Mutational analysis of a minibinder against a nuclear transport factor 2 family protein

The target was a nuclear transport factor 2 family protein from Rhodobacterales, represented by a sequence that may be one domain of it: MTDRITLLAERLTALEDRQQIADLIAGYGPAVDSLDGAGAAAIWDRDGRYEIGSQWALDGQAQIAGLTEFDQHRGYVEQGVGHVLSPHKITVTGDRATAHGYSMVVLKDPAGGWRIDRLSANRWVFERTAEGWRARSRRAELLDGQAAAQALLGWSQEKDIADD

The starting binder was a helical protein of 67 residues: QAEKLYNAFIIALMKSDSEKAEAAFEELMEALRELGDEEGQELAEKLMRLYKEDPDEYKEYMRKHGP

The target site combined hydrophobic residues, chiefly Tyr50, Ile52, Trp56, Leu58 and Phe70, with polar ones, including Glu69, Asp71, Gln72, Asp117 and Arg118. The binder met it through helices 1 and 4 and the loop following each. All structures were computed, and every statement about binding rests on a prediction of interface quality, not a measurement. Each round mutated the best design so far, called the parent.

1. Mutating isoleucine 10 to leucine and arginine 63 to methionine decreased predicted affinity. Leu10 still lay against target Trp56, but position 63 exchanged a salt bridge to target Asp117 and a backbone hydrogen bond to Arg118 for a backbone bond to Gln72. The lost charge pair was a plausible cause, although the two mutations were not separated.

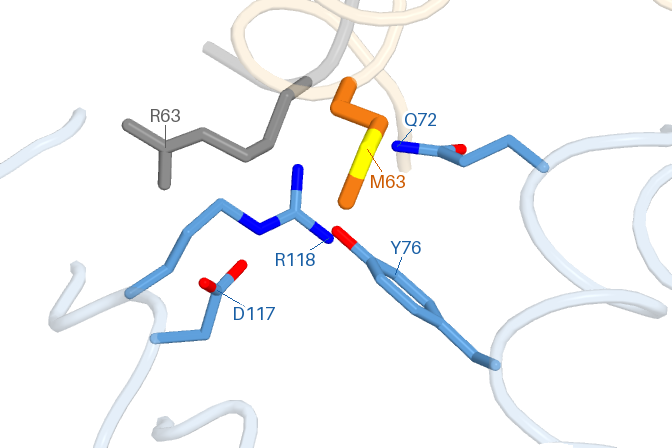
Arginine 63 (gray) to methionine (orange), with target Gln72, Tyr76, Asp117 and Arg118 in blue. Each close-up shows one of several predicted models, with close polar atoms joined by dashes; the text follows the consensus of the predictions, so the two can differ.

2. Asparagine 7 to threonine, combined with isoleucine 10 to leucine, was predicted to be damaging. Thr7 kept the hydrogen bond to the backbone of target Ala57 but no longer packed against that residue. Target Trp56 retained its contact with binder position 10 and lost that with Tyr6, suggesting a looser fit of helix 1.

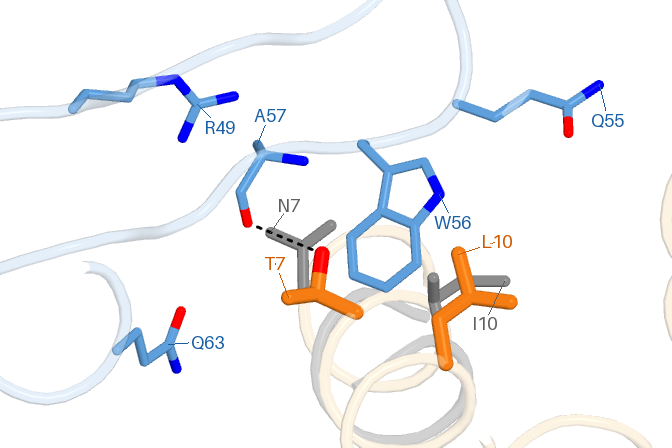
Asparagine 7 to threonine and isoleucine 10 to leucine, near target Trp56 and Ala57.

3. Changing proline 67 to leucine left predicted affinity about the same, and the parent was retained. The binder's last residue gave up packing with target Tyr50, Trp56 and Phe70, while keeping Ile52 and Arg118 as partners. New contacts with target Gln72, from its backbone and from binder Met14, may have compensated.

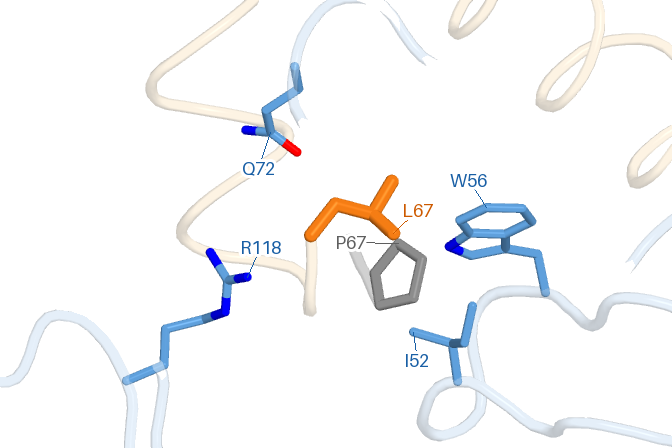
Proline 67 to leucine, with the old binder overlaid on the new pose, near target Ile52, Trp56, Gln72 and Arg118.

4. Lysine 59 to arginine was predicted to be tolerated, but was not adopted. This helix 4 lysine had no stable target contact, and arginine, carrying the same charge, only grazed target Gln72.

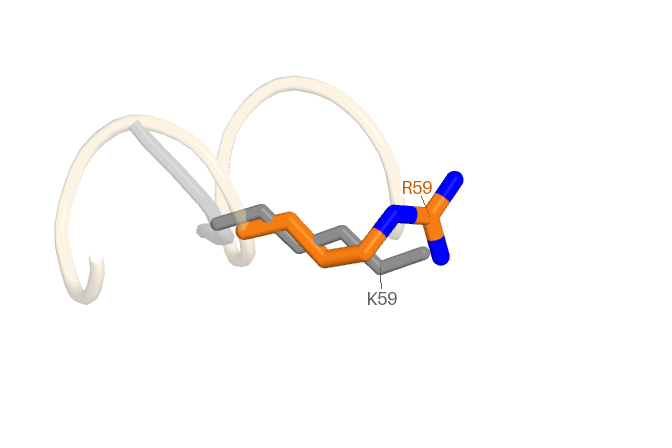
Lysine 59 to arginine, with no target residue close enough to show.

5. Predicted affinity increased on mutating alanine 8 to leucine, and this design became the parent. Ala8 in helix 1 had made no consistent contact, and leucine only just reached target Gln63. So marginal a contact did not readily explain the gain.

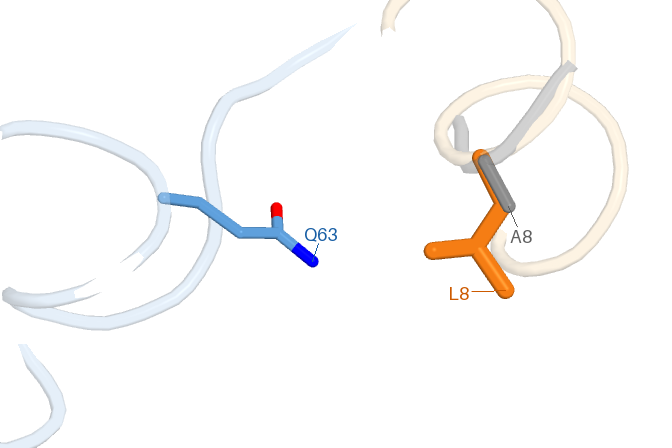
Alanine 8 to leucine, beside target Gln63.

6. Together, tyrosine 6 to histidine and isoleucine 11 to phenylalanine were predicted to be severely damaging. In the parent, Tyr6 rested on target Trp56, and Ile11 fitted among target Leu58, Gln63 and Phe70. The mutant could not be placed reliably on the target, so its contacts were unknown. A bulky ring at position 11 may have been hard to accommodate, but this round could not apportion the loss.

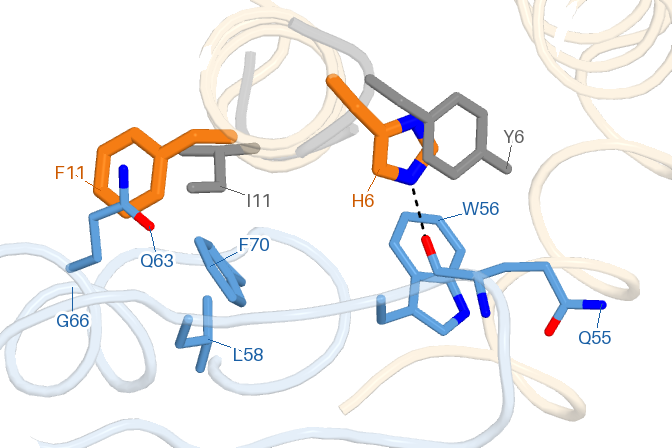
Tyrosine 6 to histidine and isoleucine 11 to phenylalanine, with target Trp56, Leu58, Gln63 and Phe70.

7. Glycine 66 to lysine lowered predicted affinity. Lysine lay against target Arg118, but binder positions 66 and 67 both lost their backbone hydrogen bonds to it, and helix 1 lost some packing with target Trp56 and Phe70. The tail may have needed glycine's flexibility, or been disturbed by a positive charge beside the arginine.

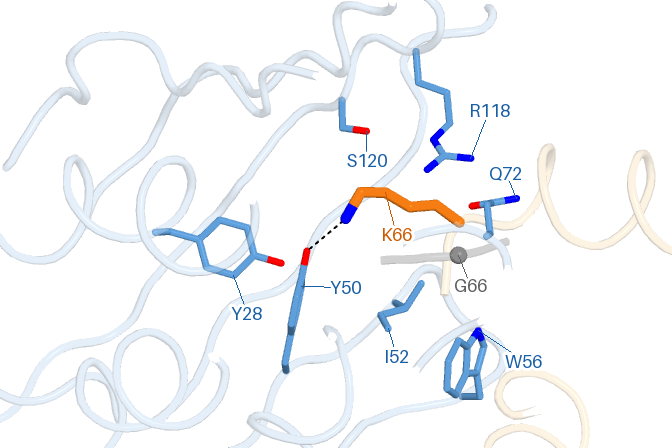
Glycine 66 to lysine, near target Trp56, Gln72 and Arg118.

8. Made alone, asparagine 7 to threonine sharply decreased predicted affinity. In this parent Asn7 packed against target Trp56 and Ala57, whereas threonine preserved only the hydrogen bond to the Ala57 backbone. Binder Pro67 also lost contact with target Tyr50. The hydrogen bond therefore seemed insufficient without asparagine's close fit.

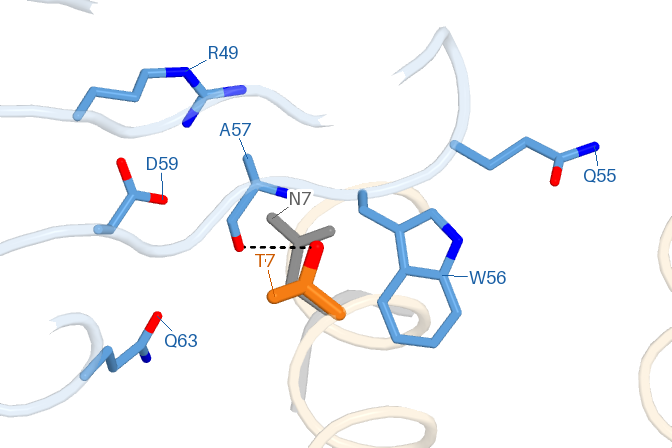
Asparagine 7 to threonine, facing target Trp56 and Ala57.

9. A large decrease in predicted affinity followed the mutation of isoleucine 11 to methionine. Methionine touched the same target residues, Leu58, Gln63 and Phe70, and only the contact between binder Pro67 and target Tyr50 disappeared. This hardly accounted for so large an effect; the branched, less flexible isoleucine may have filled the space better.

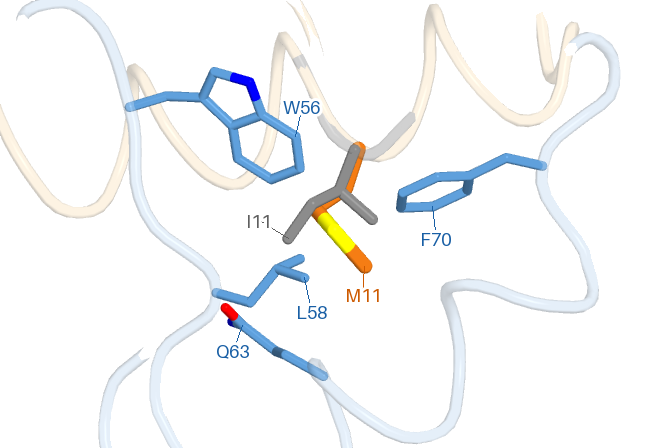
Isoleucine 11 to methionine, among target Trp56, Leu58, Gln63 and Phe70.

10. Proline 67 to isoleucine was predicted to be tolerated, and the parent stood. Isoleucine kept contact with target Ile52 and the backbone bond to Arg118, but lost target Tyr50, Trp56, Leu67 and Phe70. The contacts did not reveal why this cost so little.

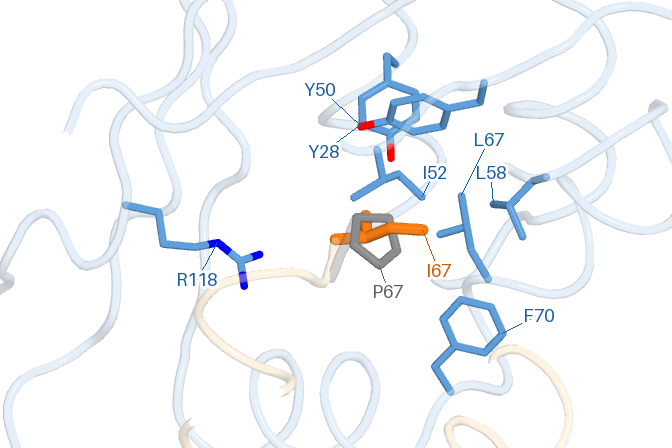
Proline 67 to isoleucine, with target Tyr50, Ile52, Leu67, Phe70 and Arg118.

11. Histidine 65 to tyrosine was predicted to be advantageous and was carried forward. Both residues packed against target Gln55 and made a backbone hydrogen bond to Trp56. The difference appeared at binder Pro67, whose backbone now bonded to target Tyr28 and Tyr50 instead of Arg118, so the larger ring may have helped by reseating the tail.

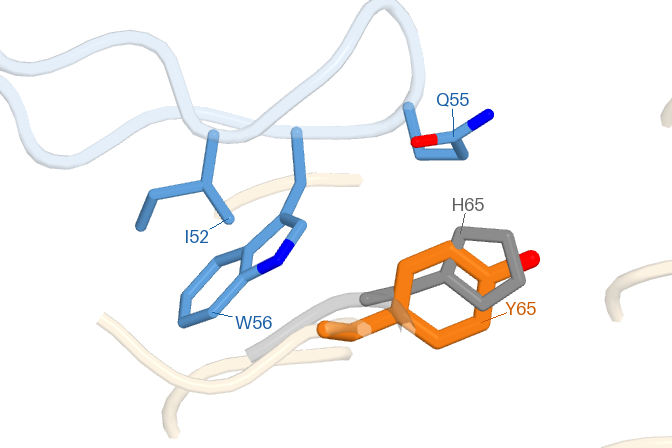
Histidine 65 to tyrosine, beside target Ile52, Gln55 and Trp56.

12. Predicted affinity held steady with methionine 62 to phenylalanine, which was not kept. Position 62 still bonded to target Gln72 through its backbone, an interaction available to either residue. Binder Pro67 switched its hydrogen bonding from target Tyr28 and Tyr50 back to Arg118, which cautioned against crediting those bonds alone for the previous gain.

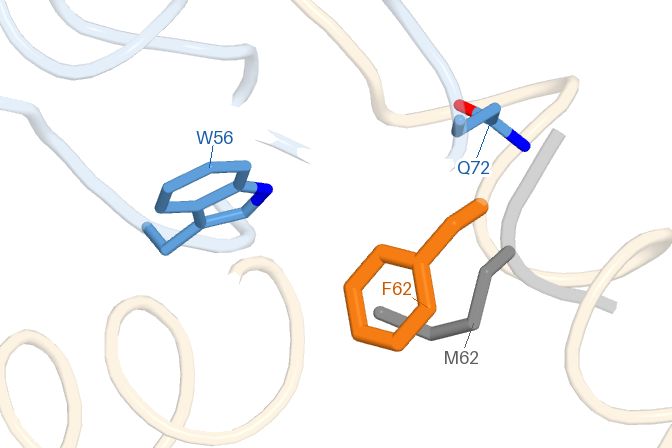
Methionine 62 to phenylalanine, near target Trp56 and Gln72.

13. Tyrosine 6 to histidine, on its own, was predicted to be tolerated, leaving the parent in place. Packing against target Gln55 and Trp56 gave way to a hydrogen bond with the Gln55 backbone, while binder Ile11 gained contact with target Trp56. This pointed to binder Phe11 as the likelier problem in round 6, although the parents differed.

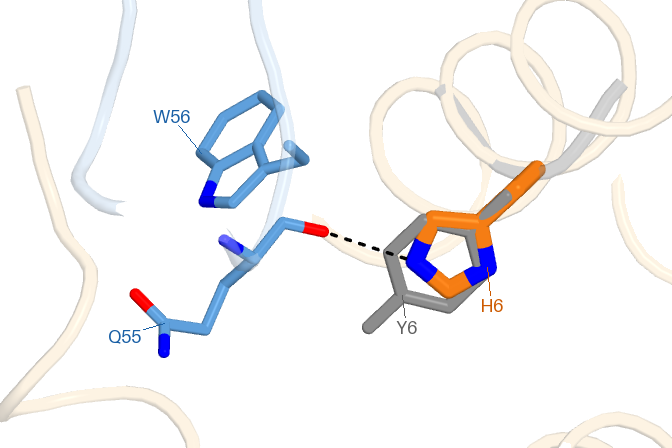
Tyrosine 6 to histidine, beside target Gln55 and Trp56.

14. Pairing lysine 15 to leucine with proline 67 to valine increased predicted affinity, and both entered the parent. Leu15 replaced a salt bridge to target Glu69 with packing against it, and remained on Phe70. Val67 kept proline's packing partners, added target Trp56, and made backbone hydrogen bonds to Tyr28 and His83 rather than Tyr28 and Tyr50. Better hydrophobic coverage was a plausible explanation, but neither mutation was tested alone.

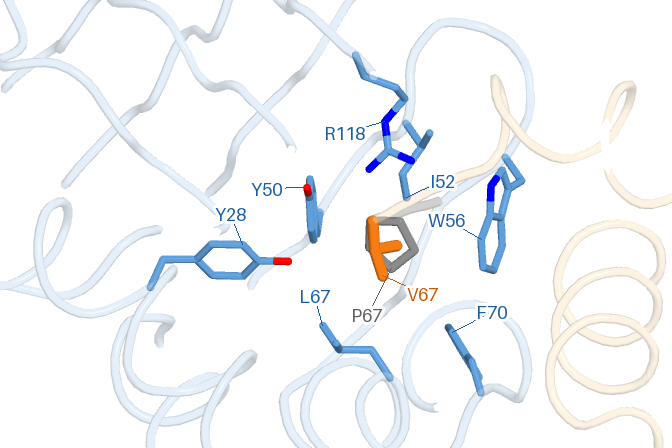
Proline 67 to valine, among target Tyr28, Tyr50, Ile52, Trp56, Leu67 and Phe70.

15. Lysine 64 to leucine made little difference to predicted affinity and was set aside. Lysine had packed against target Gln55, whereas leucine merely brushed Ile52, Gln55 and Leu142, apparently burying too little surface to help.

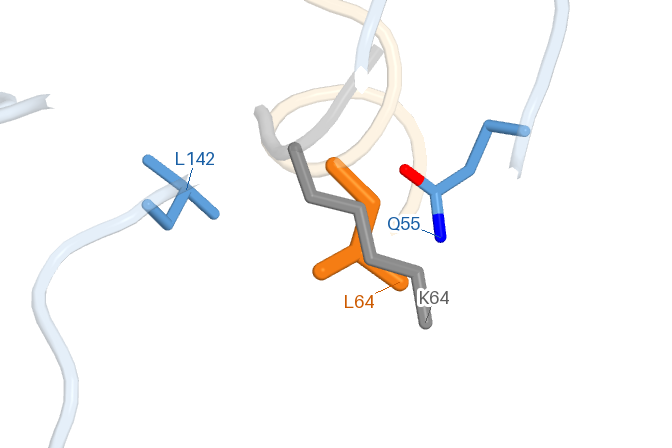
Lysine 64 to leucine, near target Gln55 and Leu142.

16. Shortening isoleucine 10 to valine was predicted to be tolerated, though it did not displace the parent. Binder Val67 lost its contact with target Trp56, but Val10 still reached that ring, suggesting that a smaller hydrophobic residue sufficed.

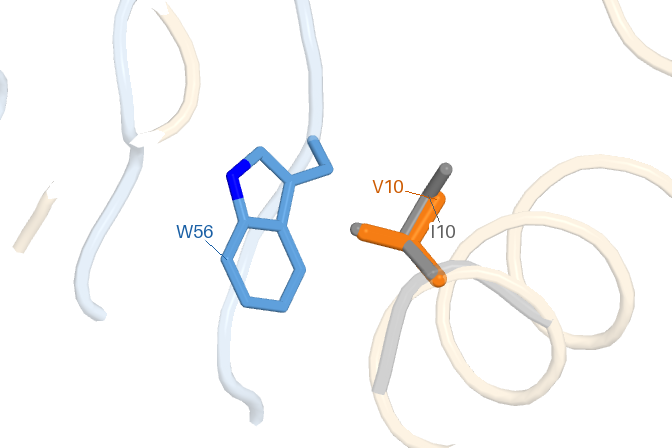
Isoleucine 10 to valine, against target Trp56.

17. When methionine 62 to phenylalanine was combined with lysine 64 to leucine, predicted affinity decreased. Phe62 kept the backbone bond to target Gln72, but Leu64 left Gln55 and only skimmed target Arg118 and Leu142. Binder Tyr65 and Ser16 also lost packing with target Trp56 and Asp71, respectively. Each mutation had been neutral alone, the first in an earlier parent, so together they may have shifted helix 4.

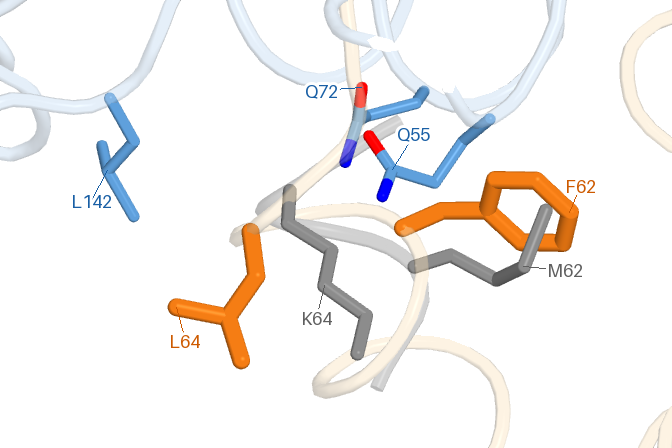
Methionine 62 to phenylalanine and lysine 64 to leucine, with target Gln55, Gln72 and Leu142.

18. Glutamate 39 to alanine left predicted affinity essentially unchanged and was not retained. Neither residue at this helix 3 position made a lasting contact with the target.

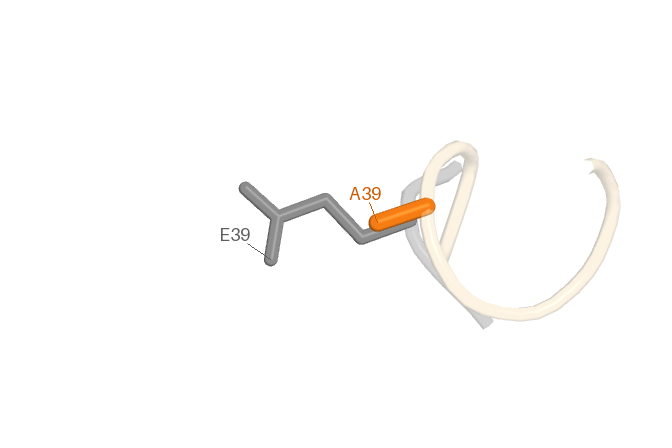
Glutamate 39 to alanine, with no target residue near enough to draw.

19. Methionine 14 to arginine was predicted to be damaging. Arginine preserved the packing with target Trp56 and Phe70 and the backbone bond to Asp71, and hydrogen bonded to Gln72 where methionine had packed. Binder Ser16 and Tyr65, however, lost the same packing as in round 17. The new bond probably did not repay the cost of partly burying a charge.

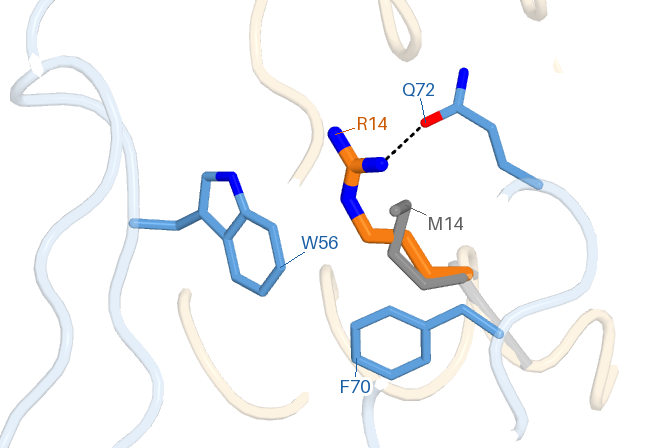
Methionine 14 to arginine, among target Trp56, Phe70 and Gln72.

The best design came from round 14 and had a much higher predicted affinity than the start. It carried alanine 8 to leucine, lysine 15 to leucine, histidine 65 to tyrosine and proline 67 to valine, and its interface was modelled with confidence.

Final sequence: QAEKLYNLFIIALMLSDSEKAEAAFEELMEALRELGDEEGQELAEKLMRLYKEDPDEYKEYMRKYGV

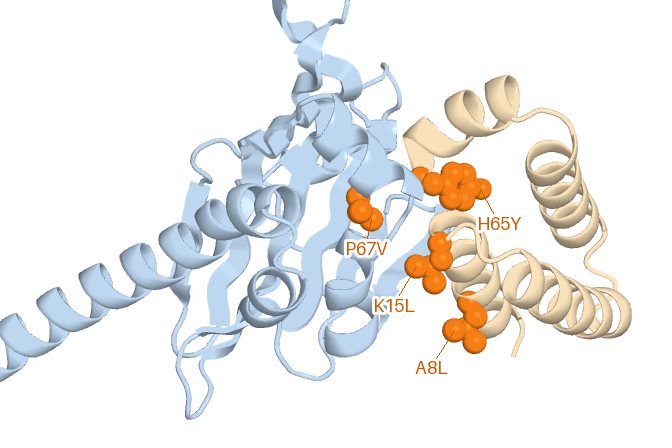
The final complex, with the target in pale blue, the binder in pale orange and side chains that differ from the start as orange spheres.

Overall, the predictions favored a binder that covered target Trp56 and Phe70 with both helix 1 and its C-terminal end. On helix 1, they preferred asparagine at 7 for combined packing and hydrogen bonding, branched isoleucine at 11 and uncharged methionine at 14, with leucine at the peripheral position 8. Position 6 accepted tyrosine or histidine, and position 10 isoleucine or valine. At the other end they favored aromatic Tyr65, flexible Gly66 and compact Val67, the last supported only jointly with Leu15. Binder Glu3, Ser16 and Arg63 supplied polar links to target Arg49, Asp71 and Asp117, respectively. The predictions weighed most heavily against threonine at 7 and methionine, or probably phenylalanine, at 11. They also disfavored arginine at 14, lysine at 66, the pairing of Phe62 with Leu64 and, less certainly, removal of the charge at 63.